Scientist: The target is a DUF7344 domain-containing protein from Halorussus, possibly just one domain of it, and the binder is a nanobody, numbered sequentially along its chain.

Target: MSDDDFPEDKGELRGVVENDSSIVDRSPSVTADLNTVFSLLSNEHCRYLLYYLVTKEGEVAEIDDAVKGVSKYKAAGEETDKQVNREKVRIELHHSLLPKLRDAEVIDYDQRHGTIRFTGDSALVEWVDHAQHEEVE

Starting nanobody: QVQLQESGGGLVQAGGSLRLSCAASGSTFDGSLYGWYRQAPGKQRELVAVILSGPTEYADSVKGRFTISRDNAKNTVYLQMDSLRPEDTAVYYCNALRLSVSSEHYWGQGTQVTVSS

Backbone model:
């Protein structure tokens, strides 16, 4: 279930989960399902953005800082002396990565203020942490 | 480069069990996201389970009946299929995605599972 039509979503209509034993997240984020996990983790640059965003622990990130974070992971993954082009990273972030994560409902993206907040659930965080350990650590 | 070989398919009665195996060889077993897919005749291939180093996830249609697991000492990924139903009849494919290199998928040749009523 996608809910990306609210660029400045305040989330006031979200309810509290009613059952402990069968908790259903009423948030539009369903980021732990099979297809979402696979889609996001299959994309190298999506993984880099997720690695960065998870370090923010739910705090708002500036897009400029996300560009730096993704660029750092790209530089660590390169086998050559190639220079990471931050402007190309910024373009990819705006035209591909942020829309993909927003469509998957794993971020709140405030285009007007240039800010991002990770909204994935703890299950997605676990997947991202394991992927980071395997790929980077 | 990962090379994958599935085994363990066959004919089984509804309510029965099978265990599929996916033996991985080549570059490395570690650092890969493994998945089991299935494709019934005339249908699109669908993902049924994935595993990384620890976390697993399943399609709703198989939760509680299928268990994906891995044995790092044997470089093998398993799919334990219990309480099988005729609608589980399909060719089952193992897939590997290596996280530390390109996003290329590696596929096995598939193993047939047929569940009779």

What is the site like?

Colleague: It is mostly helical, spanning target residues from Ala32 to Tyr48 and from Glu126 to Glu135. Every structure and binding effect here is a computed prediction, not a measurement. Each trial alters the template, meaning the best design so far.

Scientist: How does L52P+G54R compare with the starting template?

Colleague: Its predicted affinity falls far short. In CDR2, binder Leu52 lies against target Trp127, His130 and Ala131, while Gly54 only grazes His130. The variant has no reliable pose. Proline may distort the loop, or arginine may crowd it.

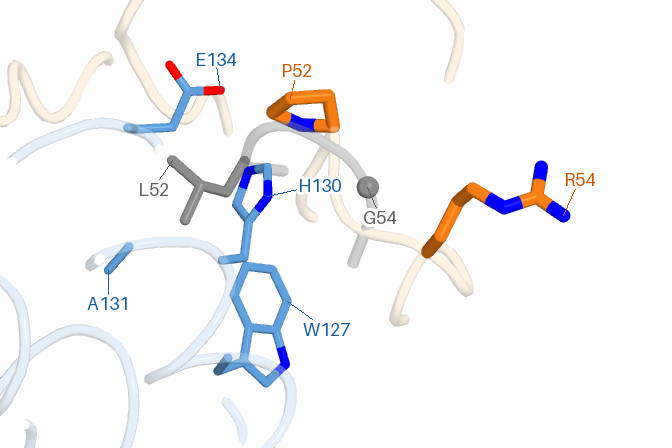
L52P+G54R near target Trp127, His130, Ala131 and Glu134, with old side chains gray, new ones orange and target residues blue. Only one of the repeated predictions is pictured each time, with dashes for its possible hydrogen bonds; a bond that most other predictions lack is treated as absent in the text.

Scientist: How would you classify P55L+L97I?

Colleague: Affinity-enhancing in the prediction, so it becomes the template. Leu55 keeps proline's contacts with target Glu126, Trp127 and His130. In CDR3, Ile97 retains target Ser42 and adds Phe38, which framework Tyr37 now meets too. Hydrogen bonds rearrange: binder Ser53 takes over from Gly31 at target Glu134, and binder Ser103 switches from target Ser42 to Arg47. Better coverage of Phe38 may help, but neither replacement can claim the credit alone.

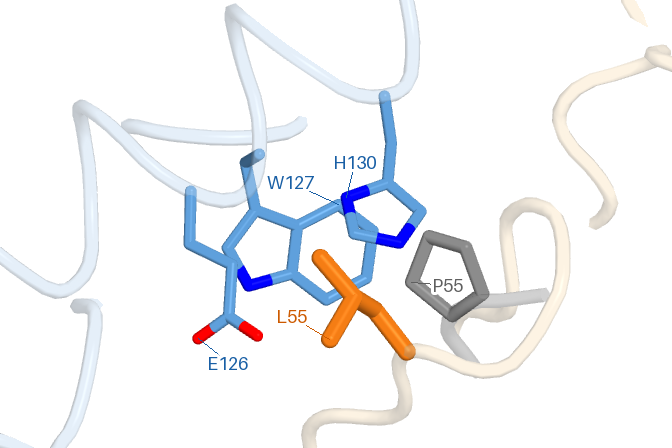
P55L beside target Glu126, Trp127 and His130.

Scientist: Does F29L+V101G leave binding unchanged?

Colleague: No, predicted binding goes up, and both replacements carry forward. Binder position 29, in CDR1, has no stable target contact before or after. In CDR3, Gly101 brushes target Glu44 and Tyr48 as valine did, losing only a faint touch on Glu135. The contacts don't explain the gain.

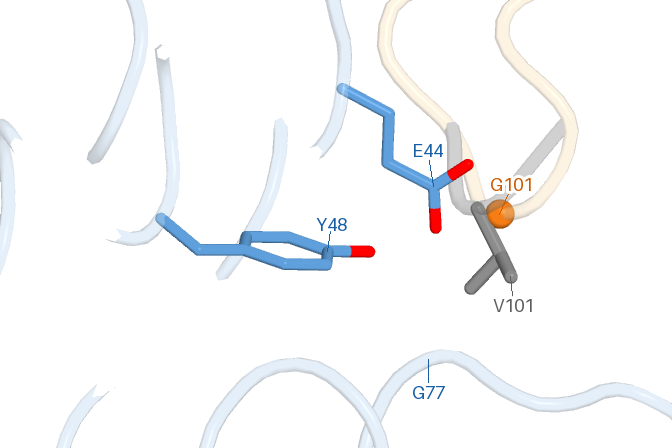
V101G with target Glu44, Tyr48 and Gly77.

Scientist: Does L33N+L52V make this a weaker binder?

Colleague: Yes, much weaker in the prediction, with no dependable pose. Binder Leu33, in CDR1, rests on target Phe38 and Leu41, where polar asparagine seems a poor substitute. Valine at 52 stays hydrophobic but may be too short to fill leucine's place against target Trp127, His130 and Ala131. Either could be responsible.

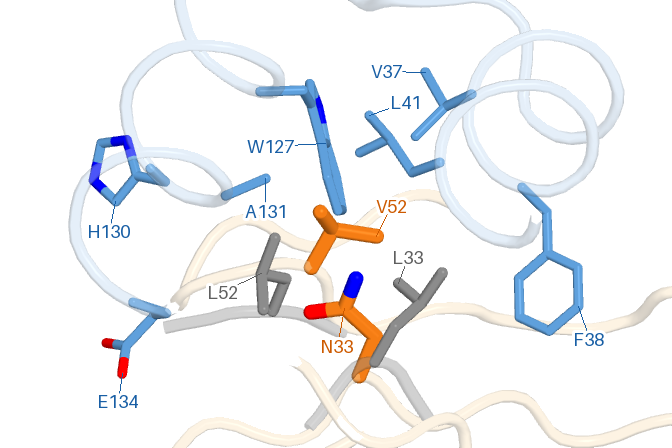
L33N+L52V laid onto the template's pose, near target Phe38, Leu41, Trp127 and His130.

Scientist: Is L33K+I97R predicted to improve on the template?

Colleague: No, it is a large step backward, and no convincing pose emerges. Binder Leu33 and Ile97 both cover target Phe38, with Leu41 and Ser42 alongside. The replacements bring positive charges to this largely nonpolar patch, where shedding their water would probably be costly.

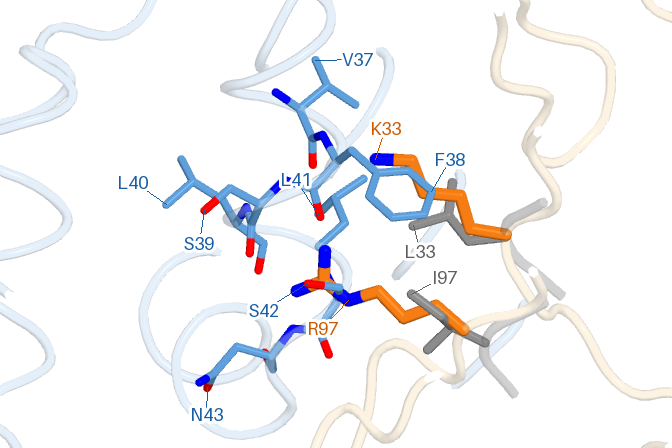
L33K+I97R laid onto the template's pose, around target Phe38, Leu41 and Ser42.

Scientist: Where does E57Q+I97V stand against the template?

Colleague: It matches it closely in predicted affinity, so the template stays. Binder Glu57, in CDR2, leans on target Ala32 and Leu34. Glutamine keeps Leu34 and hydrogen-bonds to the Ala32 backbone. Val97 still reaches target Phe38 and Ser42, and binder Leu33 picks up Ser42. These conservative replacements seem to preserve the fit without improving it.

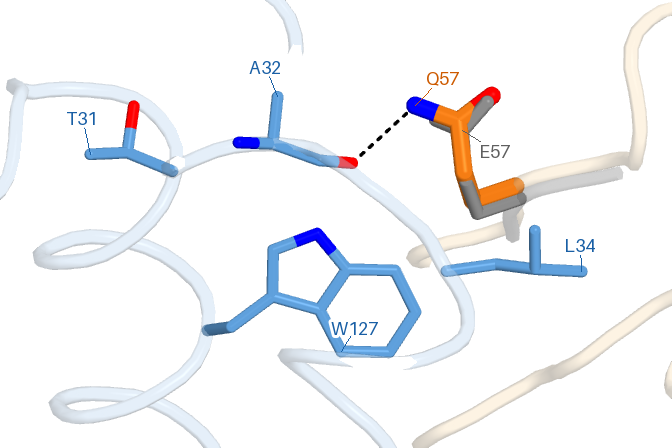
E57Q with target Thr31, Ala32, Leu34 and Trp127.

Scientist: Which class does L99P+G101Q fall into?

Colleague: Strongly affinity-reducing, as modelled. Binder Leu99, in CDR3, nestles against target Arg47, Ala131 and Glu135, whereas proline only skims Arg47 and Glu135. Gln101 hardly reaches target Glu44. Binder Ser103 regains its hydrogen bond to the target Ser42 backbone, but the lost leucine packing plausibly matters more.

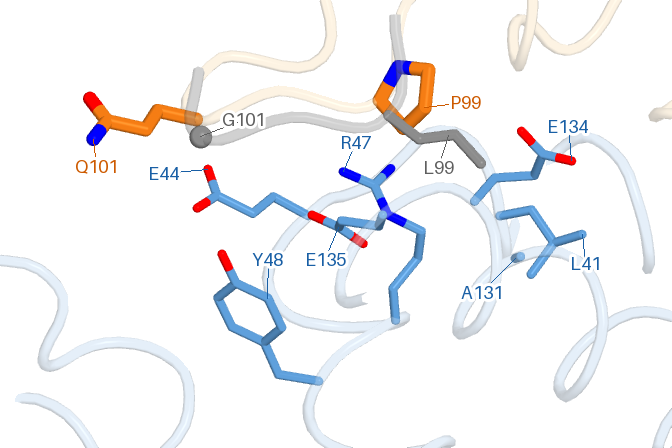
L99P+G101Q near target Glu44, Arg47, Ala131 and Glu135.

Scientist: Is binding unchanged with G31S+I97V?

Colleague: Yes, essentially unchanged in the prediction, and neither is kept. In CDR1, Ser31 hydrogen-bonds to target Glu134, which glycine only brushed. Val97 holds target Ser42 but this time loses Phe38. The backbones of binder Gly101 and Ser102 bond to target Glu135 and Arg47 respectively, while Ser103 lets go of Arg47. Exposed hydrogen bonds compete with water, which may be why they bring no net gain.

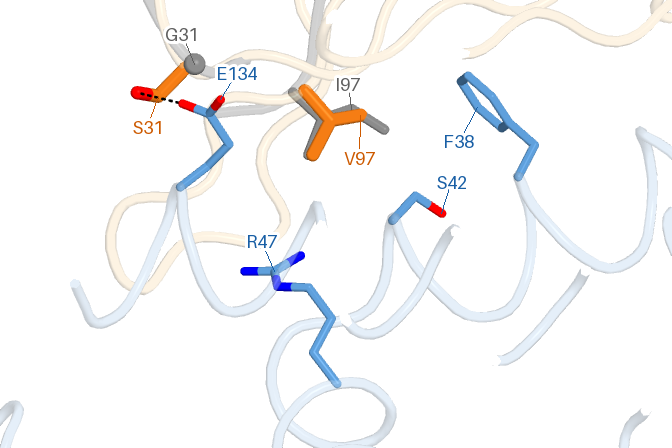
G31S+I97V with target Phe38, Ser42, Arg47 and Glu134.

Scientist: Does G35V+E57W weaken the binder?

Colleague: Yes, it is predicted to be weaker. Val35, in CDR1, presses on target Phe38, which glycine scarcely touched, and Trp57 keeps target Leu34 while trading Ala32 for Trp127. But the pose shifts: binder Tyr37 and Ile97 lose Phe38, and Leu33 loses target Leu41. Despite new hydrogen bonds from binder Gly101, the added bulk seems to displace useful packing.

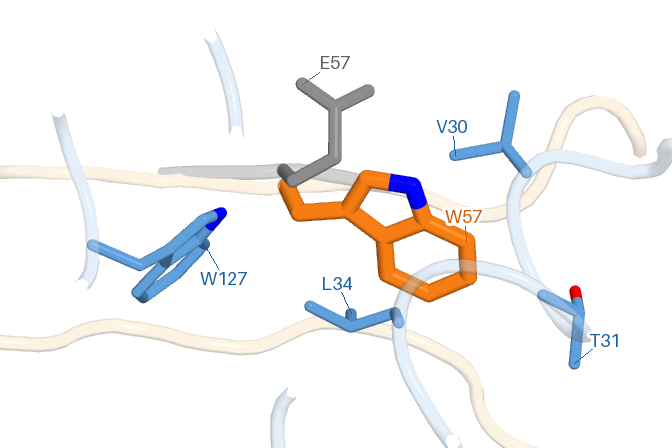
E57W near target Leu34 and Trp127, with the old binder laid onto the new pose.

Scientist: Is V50D+L55F an improvement?

Colleague: No, it is a major predicted setback, with no trustworthy pose. Binder Val50, in CDR2, sits against target Leu34, Phe38 and Trp127, so aspartate would put a charge amid hydrophobic side chains. That is my main suspect, though phenylalanine may also fit less well than Leu55 against target Glu126, Trp127 and His130.

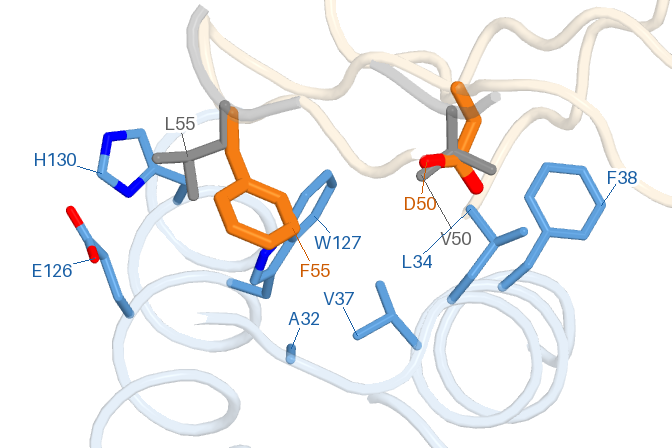
V50D+L55F laid onto the template's pose, near target Leu34, Phe38, Trp127 and His130.

Scientist: How does L99P+S100G measure up?

Colleague: It falls well below the template in predicted affinity. Pro99 keeps target Glu135 but gives up leucine's packing on Arg47 and Ala131. Gly100 makes a backbone hydrogen bond to Glu135, which serine only grazed. Both trials with Pro99 fare badly, suggesting that this loop needs leucine's reach or a less constrained backbone.

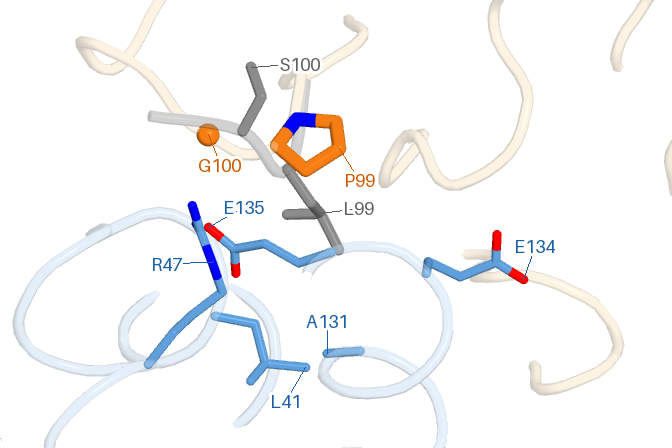
L99P+S100G with target Arg47, Ala131 and Glu135.

Scientist: How do you class L55F+Y58S?

Colleague: As affinity-reducing in the model. Phe55 meets the same target residues as leucine, Glu126, Trp127 and His130, and binder position 58 only skims target Leu34 either way. Binder Ser53 and Asn95 even gain packing, so the contacts don't account for the decline. Since Phe55 keeps a pose here, Asp50 looks the likelier cause of the earlier collapse.

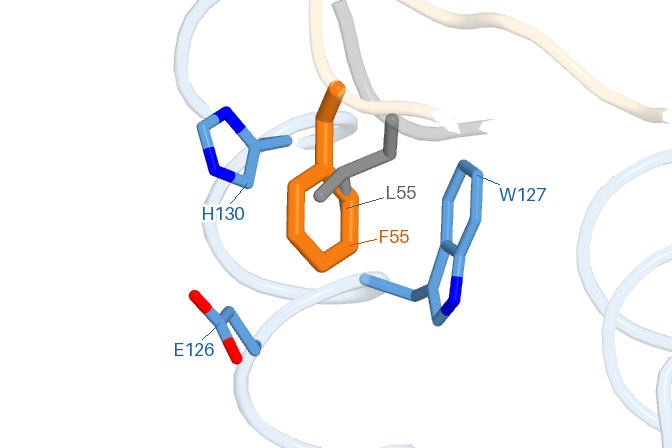
L55F against target Glu126, Trp127 and His130.

Scientist: Does V50G+I97F leave binding where it is?

Colleague: Yes, the prediction is about level, and the template stands. Gly50 gives up nearly all of valine's contact with target Leu34, Phe38 and Trp127, and Phe97 keeps target Ser42 but not Phe38. Binder Leu33, Tyr37 and Ser103 lose contacts too. It is unclear why this costs so little, but position 50 apparently tolerates a gap better than a charge.

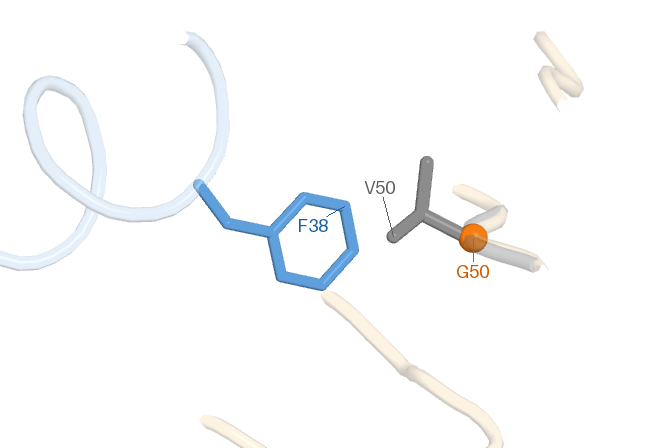
V50G near target Phe38, with the old binder laid onto the new pose.

Scientist: Is L52G+L55W a weaker binder?

Colleague: Yes, far weaker as computed. The nanobody takes a different pose, and both positions leave target Trp127 and His130. Trp55 instead lies on target Val84, Glu87, Lys88 and Ile91, hydrogen-bonding to Glu87, which Gly52 just brushes. Every trial replacing Leu52 loses the original pose, suggesting an anchor, although it is never changed alone.

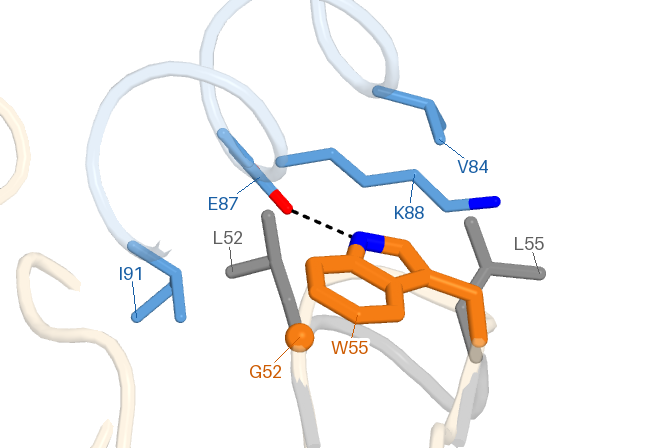
L52G+L55W with target Val84, Glu87, Lys88 and Ile91, the old binder laid onto the new pose.

Scientist: Does E57M+N95V improve on the template?

Colleague: Yes, it is a predicted improvement and becomes the new template. Where glutamate met target Ala32 and Leu34, Met57 stretches across Asp33, Leu34, Val37 and Trp127. Val95, in CDR3, settles onto target Phe38, which asparagine hardly reached. Both put nonpolar side chains on a hydrophobic surface, and flexible methionine may fit more easily than tryptophan, but their contributions can't be separated.

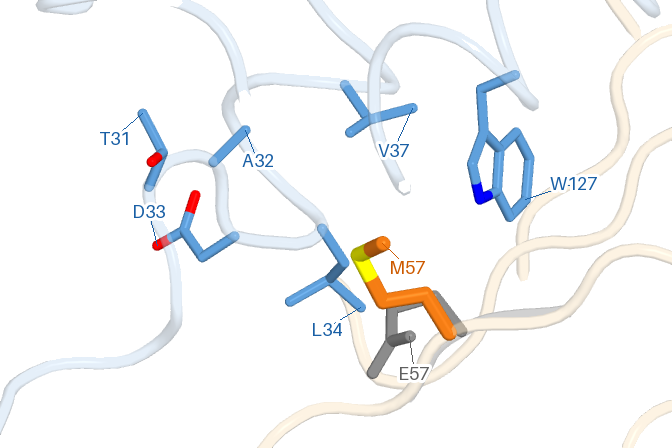
E57M with target Asp33, Leu34, Val37 and Trp127.

Scientist: How does G31R+Y34L compare with that template?

Colleague: Its predicted affinity is much the same, so neither carries forward. Arg31 turns glycine's faint contact into a hydrogen bond with the backbone of target Glu134. Binder Tyr34, in CDR1, only grazes target Phe38, and leucine there has no lasting contact. As with Ser31, a bond at this edge seems to add little.

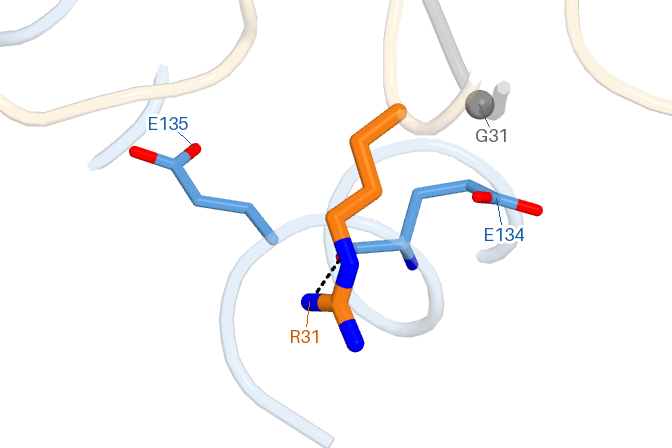
G31R beside target Glu134 and Glu135.

Scientist: Which design is best overall?

Colleague: The one carrying F29L+P55L+E57M+N95V+L97I+V101G. It is predicted to bind far better than the start, with a confidently modelled interface.

Final nanobody: QVQLQESGGGLVQAGGSLRLSCAASGSTLDGSLYGWYRQAPGKQRELVAVILSGLTMYADSVKGRFTISRDNAKNTVYLQMDSLRPEDTAVYYCVAIRLSGSSEHYWGQGTQVTVSS

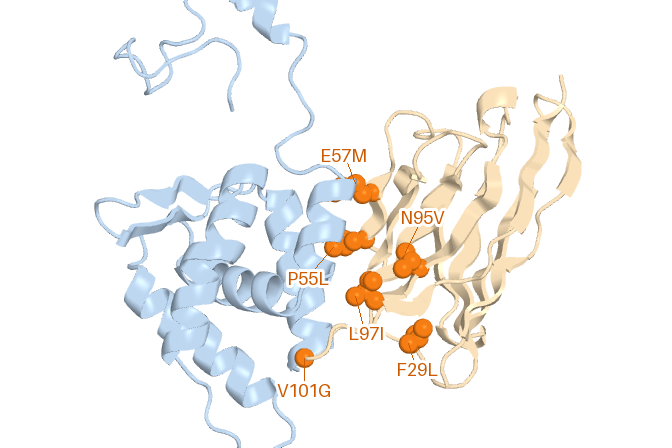
The whole final complex, with the target pale blue, the binder pale orange and side chains that differ from the start as orange spheres.

Scientist: So what does this target want from a binder?

Colleague: The predictions favor medium-sized nonpolar side chains over target Leu34, Phe38 and Trp127. Binder Leu33, Val95 and Ile97 surround Phe38, helped by framework Tyr37 and Leu47 and by Val50. Binder Leu52 and Leu55 cover Trp127 and His130, flexible Met57 spans Leu34 and Trp127, and Leu99 lies against Arg47 and Ala131. At the rim, binder Ser53 and Ser103 hydrogen-bond to target Glu134 and Arg47, though extra bonds from position 31 bring no evident benefit.

Because the replacements come in pairs, the cautions are inferences. The predictions argue against polar or charged residues at binder position 33, charge at 50 or 97, shortening Leu52, proline at 52 or 99, aromatic rings at 55, and added bulk at 35 together with 57.